Editing a nanobody against a HicB family protein

The starting design was a 121-residue nanobody modelled against a HicB family protein from Solidesulfovibrio magneticus. It sat with its CDR2 loop against a strand and a helix of the target, supported by CDR1, CDR3 and the framework. All structures and binding outcomes here were computed rather than measured.

Target sequence: MKYKDFIGEFEYDAEAKFFHGRVVNIRDTVTFEGASASELEQALTDSVEDYLEFCRDLGREPDKPFSGKFN

Starting design: QVQLQESGGGLVQAGGSLRLSCAASGTDDYIGPRGWYRQAPGKEREFVAAINSKYTILYADSVKGRFTISRDNAKNTVYLQMNSLKPEDTAVYYCAVWSSPRGAFGGYAYWGQGTQVTVSS

Computed backbone of the complex, before any changes:
Amino acid sequence: MKYKDFIGEFEYDAEAKFFHGRVVNIRDTVTFEGASASELEQALTDSVEDYLEFCRDLGREPDKPFSGKFN
Amino acid sequence: QVQLQESGGGLVQAGGSLRLSCAASGTDDYIGPRGWYRQAPGKEREFVAAINSKYTILYADSVKGRFTISRDNAKNTVYLQMNSLKPEDTAVYYCAVWSSPRGAFGGYAYWGQGTQVTVSS
Repeated sequence: MKYKDFIGEFEYDAEAKFFHGRVVNIRDTVTFEGASASELEQALTDSVEDYLEFCRDLGREPDKPFSGKFN
Repeated sequence: QVQLQESGGGLVQAGGSLRLSCAASGTDDYIGPRGWYRQAPGKEREFVAAINSKYTILYADSVKGRFTISRDNAKNTVYLQMNSLKPEDTAVYYCAVWSSPRGAFGGYAYWGQGTQVTVSS
């Protein structure tokens, strides 16, 4: 899933019984979570917007998304 | 009000490690984003690392790969593990927390009094 060129990938956490996601095409760590596809899409959007605002508050440039992902 | 207590600073030789702690008290119901800044004599305060309640983790380029920020929610404490320390890491390290709700902007930062880290060659 994708928001503003940020690519989110997610997997099911059976212990917690919900999905954990992360943005995979930047070096900074941005994560999100949800119980459904609709919740995951909103959570990705929220986490990316929070990340961008956090960078502005800190006076630092956000990572620019790559077309691939970091391993 | 949030009160921050830094600990773990000290004198260490280059190549060594230190672990800073930032324990928060006074607002157990909300733990906003928390981070570390540092200030060397004659320089402006600079960003080091930050972690927010949504697991966004940021590092300054100068510390990526050497420093690791983490949090222990049970102790309401954020840590900065500093490895491969260099003389240029010498500074007073300040813990900060933002009290803004999720999505809010321009939130207050509460600052600790700082802990001295000195890295000798």

Numbering runs sequentially along each chain, without an antibody scheme. Binder residues K54, Y55 and I57 met the target's strand at T29 and T31. Binder P33, A50, N52 and L58 gathered around F54 on the target's helix, while binder F47 and W98 rested against the target's own L58. Each candidate was made from the best design so far, called the template.

The first candidate carried F105->K, at a CDR3 position with no lasting target contact. Its predicted classification was affinity-neutral, and the template stayed. The lysine only grazed target E53 and D57, probably too loosely for the opposite charges to help.

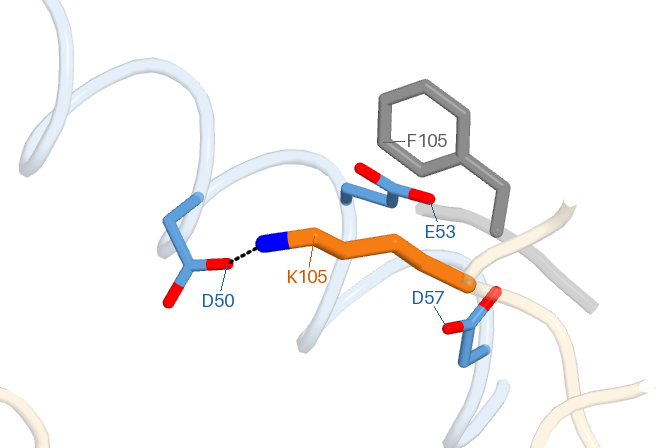
F105->K beside target D50, E53 and D57, with the old side chain in gray, the new one in orange and target residues in blue. Dashes in these pictures mark polar contacts in a single prediction; the text follows the consensus of the predictions, so the two can differ.

F105->W put a larger ring at the same unengaged position. Think of it as a neutral edit for predicted binding, and one that was not kept. The tryptophan found no stable partner either.

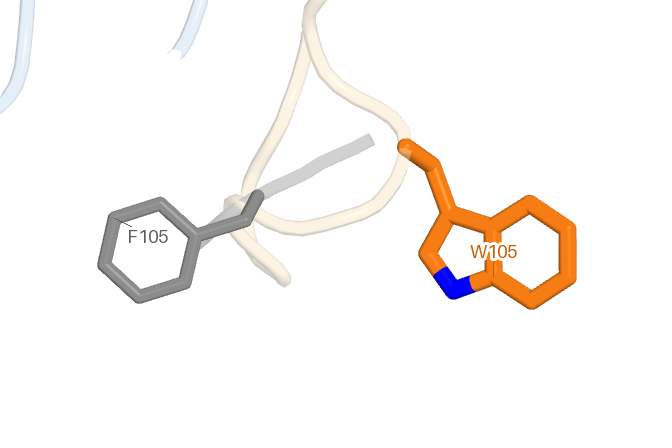
F105->W, with the old binder laid onto the new pose.

I57->A shortened a CDR2 residue that leaned on target T29 and shared a backbone-to-backbone hydrogen bond with it. Predicted association was favored over the template, and the edit was kept. The backbone bond survived without the packing. Binder K54 and T56 gained contacts with target D50 and F54 respectively, and binder R102 formed a salt bridge with target D57, though binder Y55 left target T31. Less bulk may have let the binder settle toward the helix.

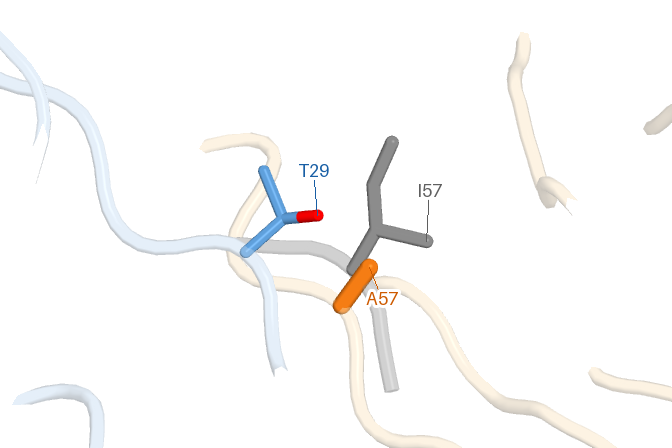
I57->A beside target T29.

L58->Y enlarged a binder leucine that lay against target Y51, F54 and C55. Benchmarked against the template, the variant ranked far lower for predicted binding and was dropped. It could not be placed reliably on the target, perhaps because the ring was too large for this spot.

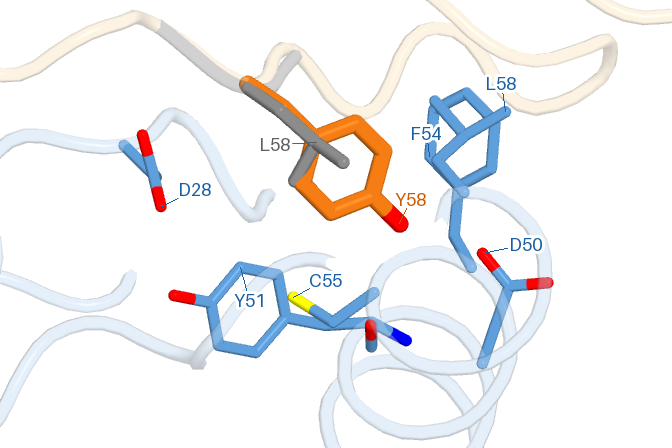
L58->Y laid onto the earlier design's pose, near target D28, Y51, F54 and C55.

Y108->P replaced a CDR3 tyrosine that had no consistent contact with the target. It was classified as affinity-enhancing in the prediction and joined the template. The proline had no such contact either. Binder K64 reached target D63, while contacts including the salt bridge from binder R102 to target D57 disappeared. These shifts do not clearly explain the gain, although proline may have restrained the loop.

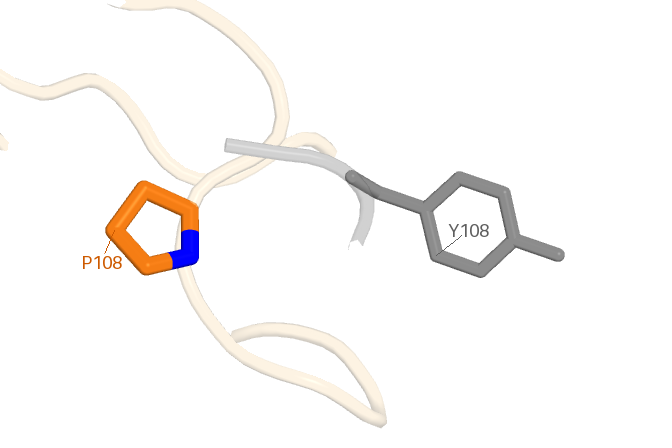
Y108->P, with the old binder laid onto the new pose.

F105->Y added a hydroxyl to a binder ring that still lacked a regular partner. Think of this as neutral for modelled binding. The tyrosine was similarly unengaged, and the template kept its phenylalanine.

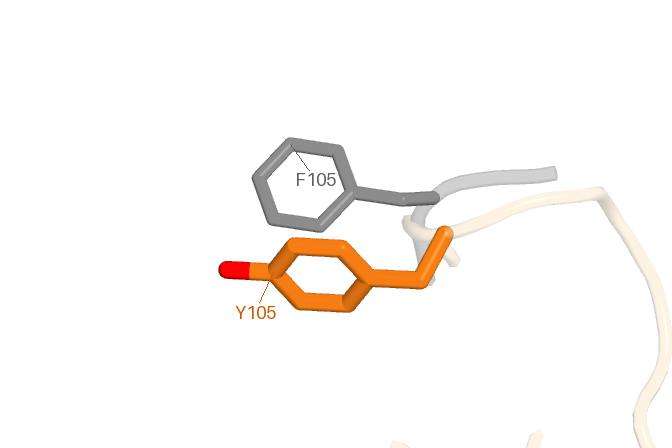
F105->Y, with no target residue close enough to draw.

N52->M/K54->G changed two CDR2 residues facing target D50. Binder N52 had hydrogen-bonded to it while touching target F54, and binder K54 had formed a salt bridge with it. Predicted association was strongly disfavored relative to the template, and neither edit was kept. No dependable pose emerged. Removing polar partners of the aspartate is a plausible cause, but the edits' effects cannot be separated.

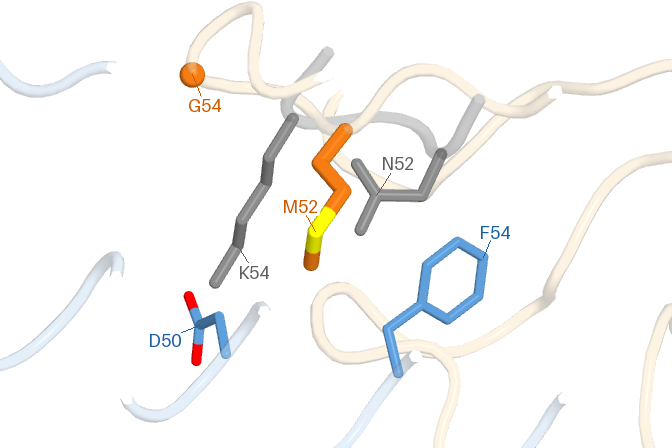
N52->M/K54->G beside target D50 and F54.

N52->F/W98->M replaced the same asparagine along with a CDR3 tryptophan resting on target L58. Against the template, this variant ranked far lower for computed binding and was discarded. Its placement was uncertain. A lost hydrogen bond, crowding by the new ring or poorer packing without tryptophan could each have contributed.

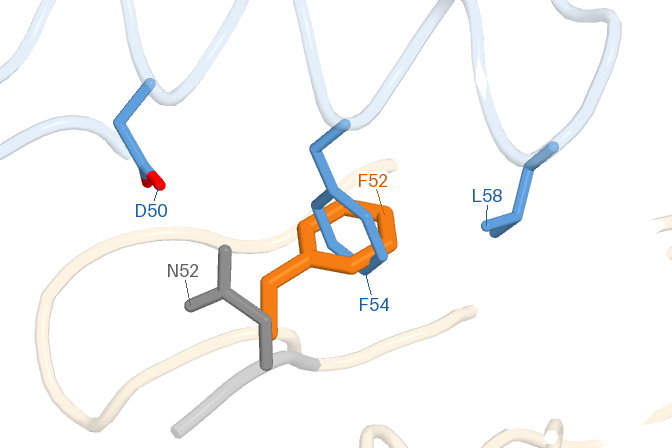
N52->F laid onto the earlier design's pose, near target D50, F54 and L58.

T56->V altered a binder threonine that hydrogen-bonded to target D50 and touched target Y51 and F54. Its predicted classification was affinity-reducing, so threonine stayed. Valine preserved the aromatic contacts but lost the hydrogen bond. Since the two side chains have nearly the same shape, the hydroxyl was probably what mattered.

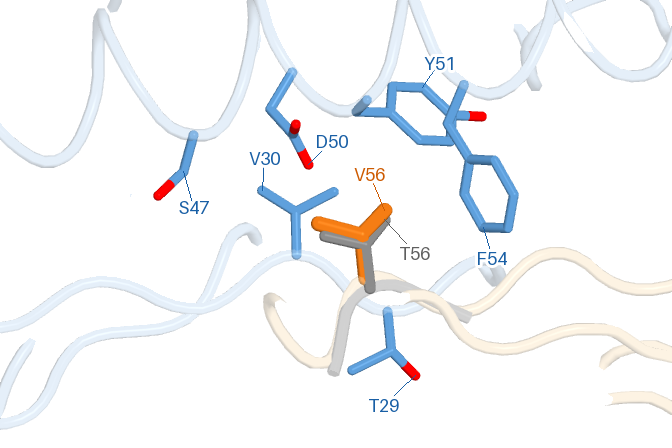
T56->V among target residues including S47, D50, Y51 and F54.

L58->T put a smaller, polar residue in place of the binder leucine lying against target Y51, F54 and C55. Think of it as an upgrade to predicted binding, which was carried forward. Threonine hydrogen-bonded to target D28 and nestled against it and target F54. Binder A50 gained contact with target F54 and L58, and the backbone of binder Y59 bonded to target R60, though binder K54 lost its salt bridge. Either the smaller size or the new hydroxyl could have helped.

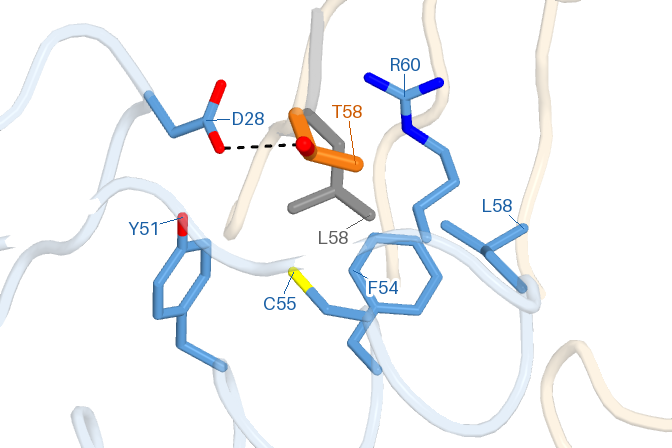
L58->T among target residues including D28, F54 and R60.

N52->I changed, on its own, the binder asparagine that bonded to target D50 and touched target F54. Modelled association was heavily disfavored relative to the template, which stayed. Isoleucine still touched target F54, but neither it nor binder T56 bonded to target D50. Binder K54 and Y55 made new links to target E33 and T31 respectively, suggesting that the loop shifted once its polar anchor was gone.

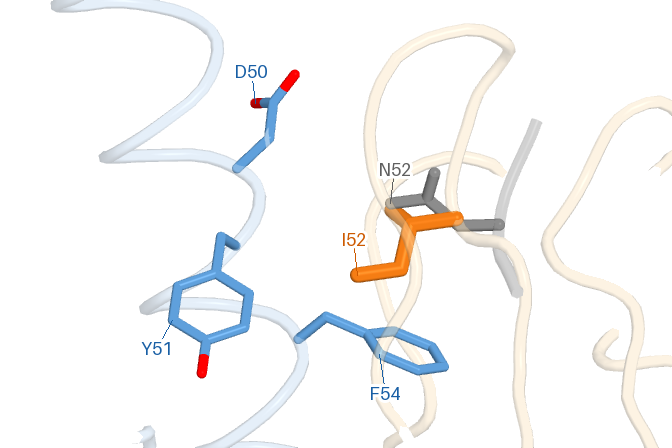
N52->I beside target D50, Y51 and F54.

T56->N/G103->R edited two loops. Binder T56 had bonded to target D50 and touched target Y51, while binder G103 had no settled contact. Benchmarked against the template, the variant ranked higher for predicted binding, and both edits were kept. The asparagine lay against target V30 and Y51, hydrogen-bonding to the target's backbone at T31 and S47 and its side chains at S47 and D50. The arginine formed salt bridges with target E53 and D57, and neighboring binder R102 also paired with E53. Both the richer hydrogen bonding and the charge pairing looked useful, but neither edit can be credited alone.

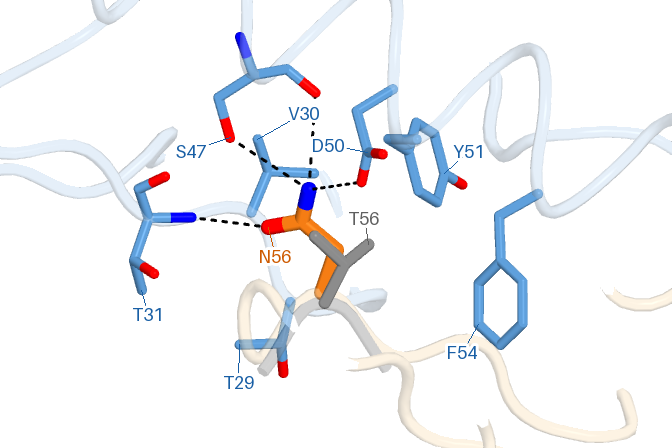
T56->N among target residues including V30, T31, S47, D50 and Y51.

N52->A trimmed the binder asparagine that still met target D50 and F54. The prediction classified it as strongly affinity-reducing, and it was dropped. Alanine kept the contact with target F54 but lost the hydrogen bond, and binder N56 let go of target V30 and T31. With both small and bulky nonpolar replacements faring badly, the missing amide was the likely cause.

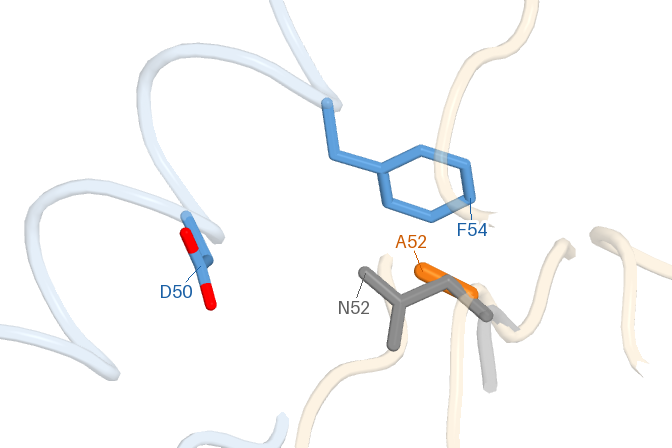
N52->A beside target D50 and F54.

T58->I replaced the binder threonine, which now bonded to target D28 and touched target C55. Think of it as a downgrade to expected binding, so the template stood. Isoleucine contacted target Y51, F54 and C55, but the bond to D28 vanished, as did the one from binder Y59 to target R60. Added bulk or lost hydrogen bonds might have been responsible.

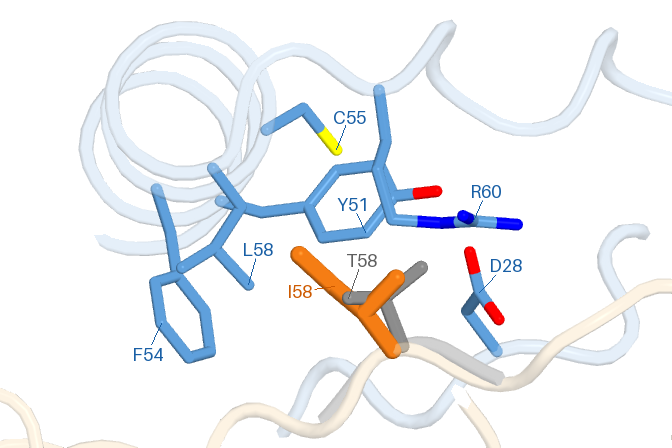
T58->I among target residues including D28, Y51, F54 and C55.

F105->Y was tried on the current template, where the binder's phenylalanine touched target D57. Predicted association was on par with the template, and the edit was not adopted. Tyrosine made the same contact, its hydroxyl apparently adding nothing.

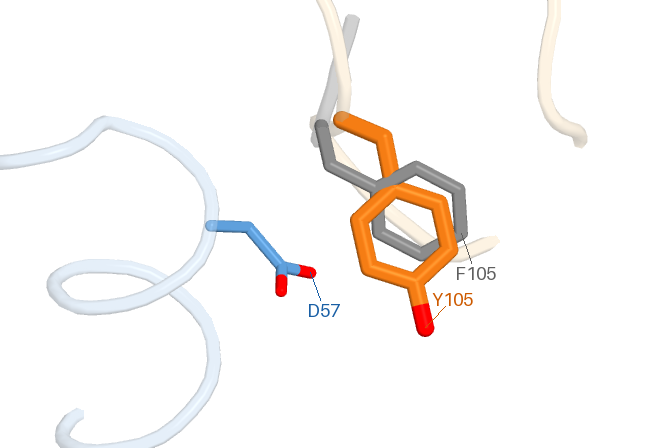
F105->Y beside target D57.

T58->V swapped the binder threonine at target D28 and C55 for a nonpolar residue of similar size. Compared with the template, it ranked about equally for predicted binding, and threonine stayed. Valine lost the same hydrogen bonds as isoleucine while touching target Y51, F54, C55 and L58. Size therefore seemed to matter more than polarity here, with compact packing able to stand in for hydrogen bonding.

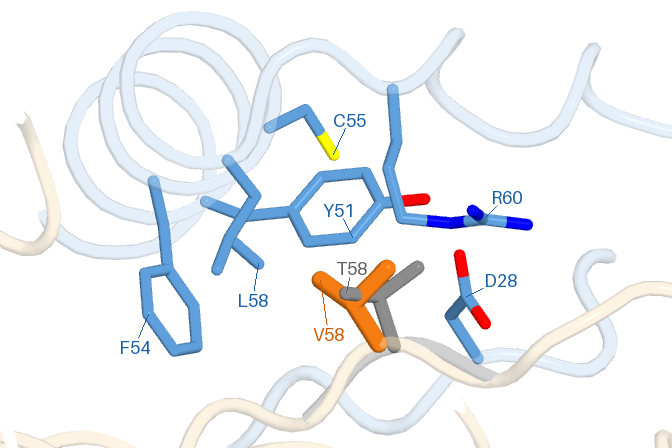
T58->V among target residues including Y51, F54, C55 and L58.

N56->D put a charge on the binder residue that bonded to target T31, S47 and D50 and touched target V30 and Y51. Its predicted classification was sharply affinity-reducing, and it was rejected. No trustworthy pose was found. Aspartate resembles asparagine in shape, but its charged side chain cannot donate hydrogen bonds and was probably repelled by target D50.

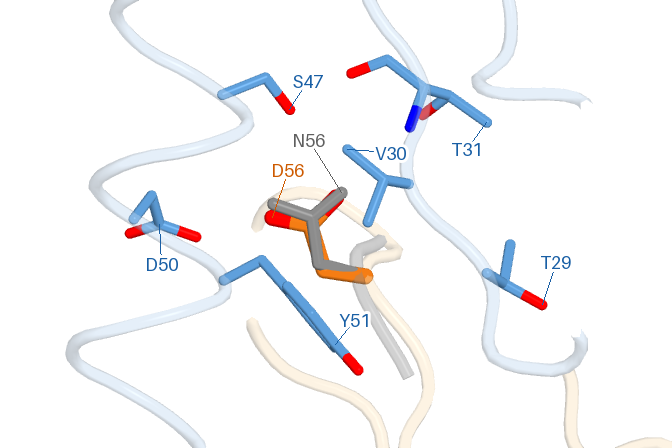
N56->D laid onto the earlier design's pose, near target T31, S47 and D50.

The best design overall carried T56->N/I57->A/L58->T/G103->R/Y108->P. It ranked far above the start for predicted binding, and its interface was modelled with confidence.

Final design: QVQLQESGGGLVQAGGSLRLSCAASGTDDYIGPRGWYRQAPGKEREFVAAINSKYNATYADSVKGRFTISRDNAKNTVYLQMNSLKPEDTAVYYCAVWSSPRRAFGGPAYWGQGTQVTVSS

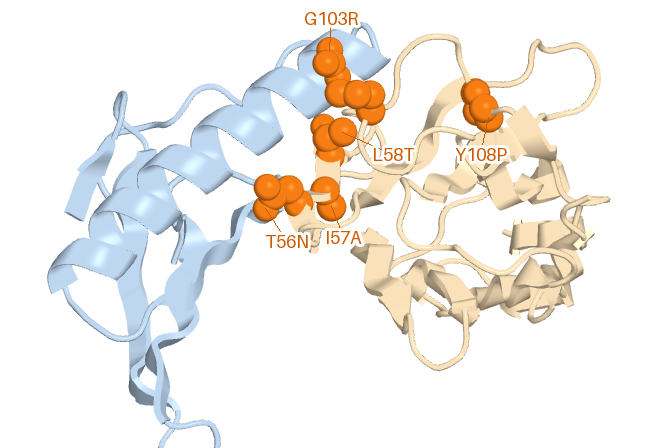
The whole final complex, with the target in pale blue, the binder in pale orange and side chains that differ from the start as orange spheres.

Against this target, the predictions favored an interface carried by a compact, polar CDR2. They preferred asparagine at binder position 52 and a hydrogen-bond donor at 56, both facing target D50. Alanine suited binder position 57, where the backbone did the bonding, and a small branched residue, threonine or valine, suited 58. Binder P33, F47, A50 and W98 covered the hydrophobic patch at target F54 and L58, though none was tested alone.

In CDR3, the favored design had arginines at 102 and 103 facing acidic target E53 and D57, and a proline at 108 whose benefit remained unexplained. Binder position 105 was indifferent to the edits tried. The predictions argued against nonpolar residues at binder positions 52 and 56, a negative charge at 56, and side chains as large as leucine at 58.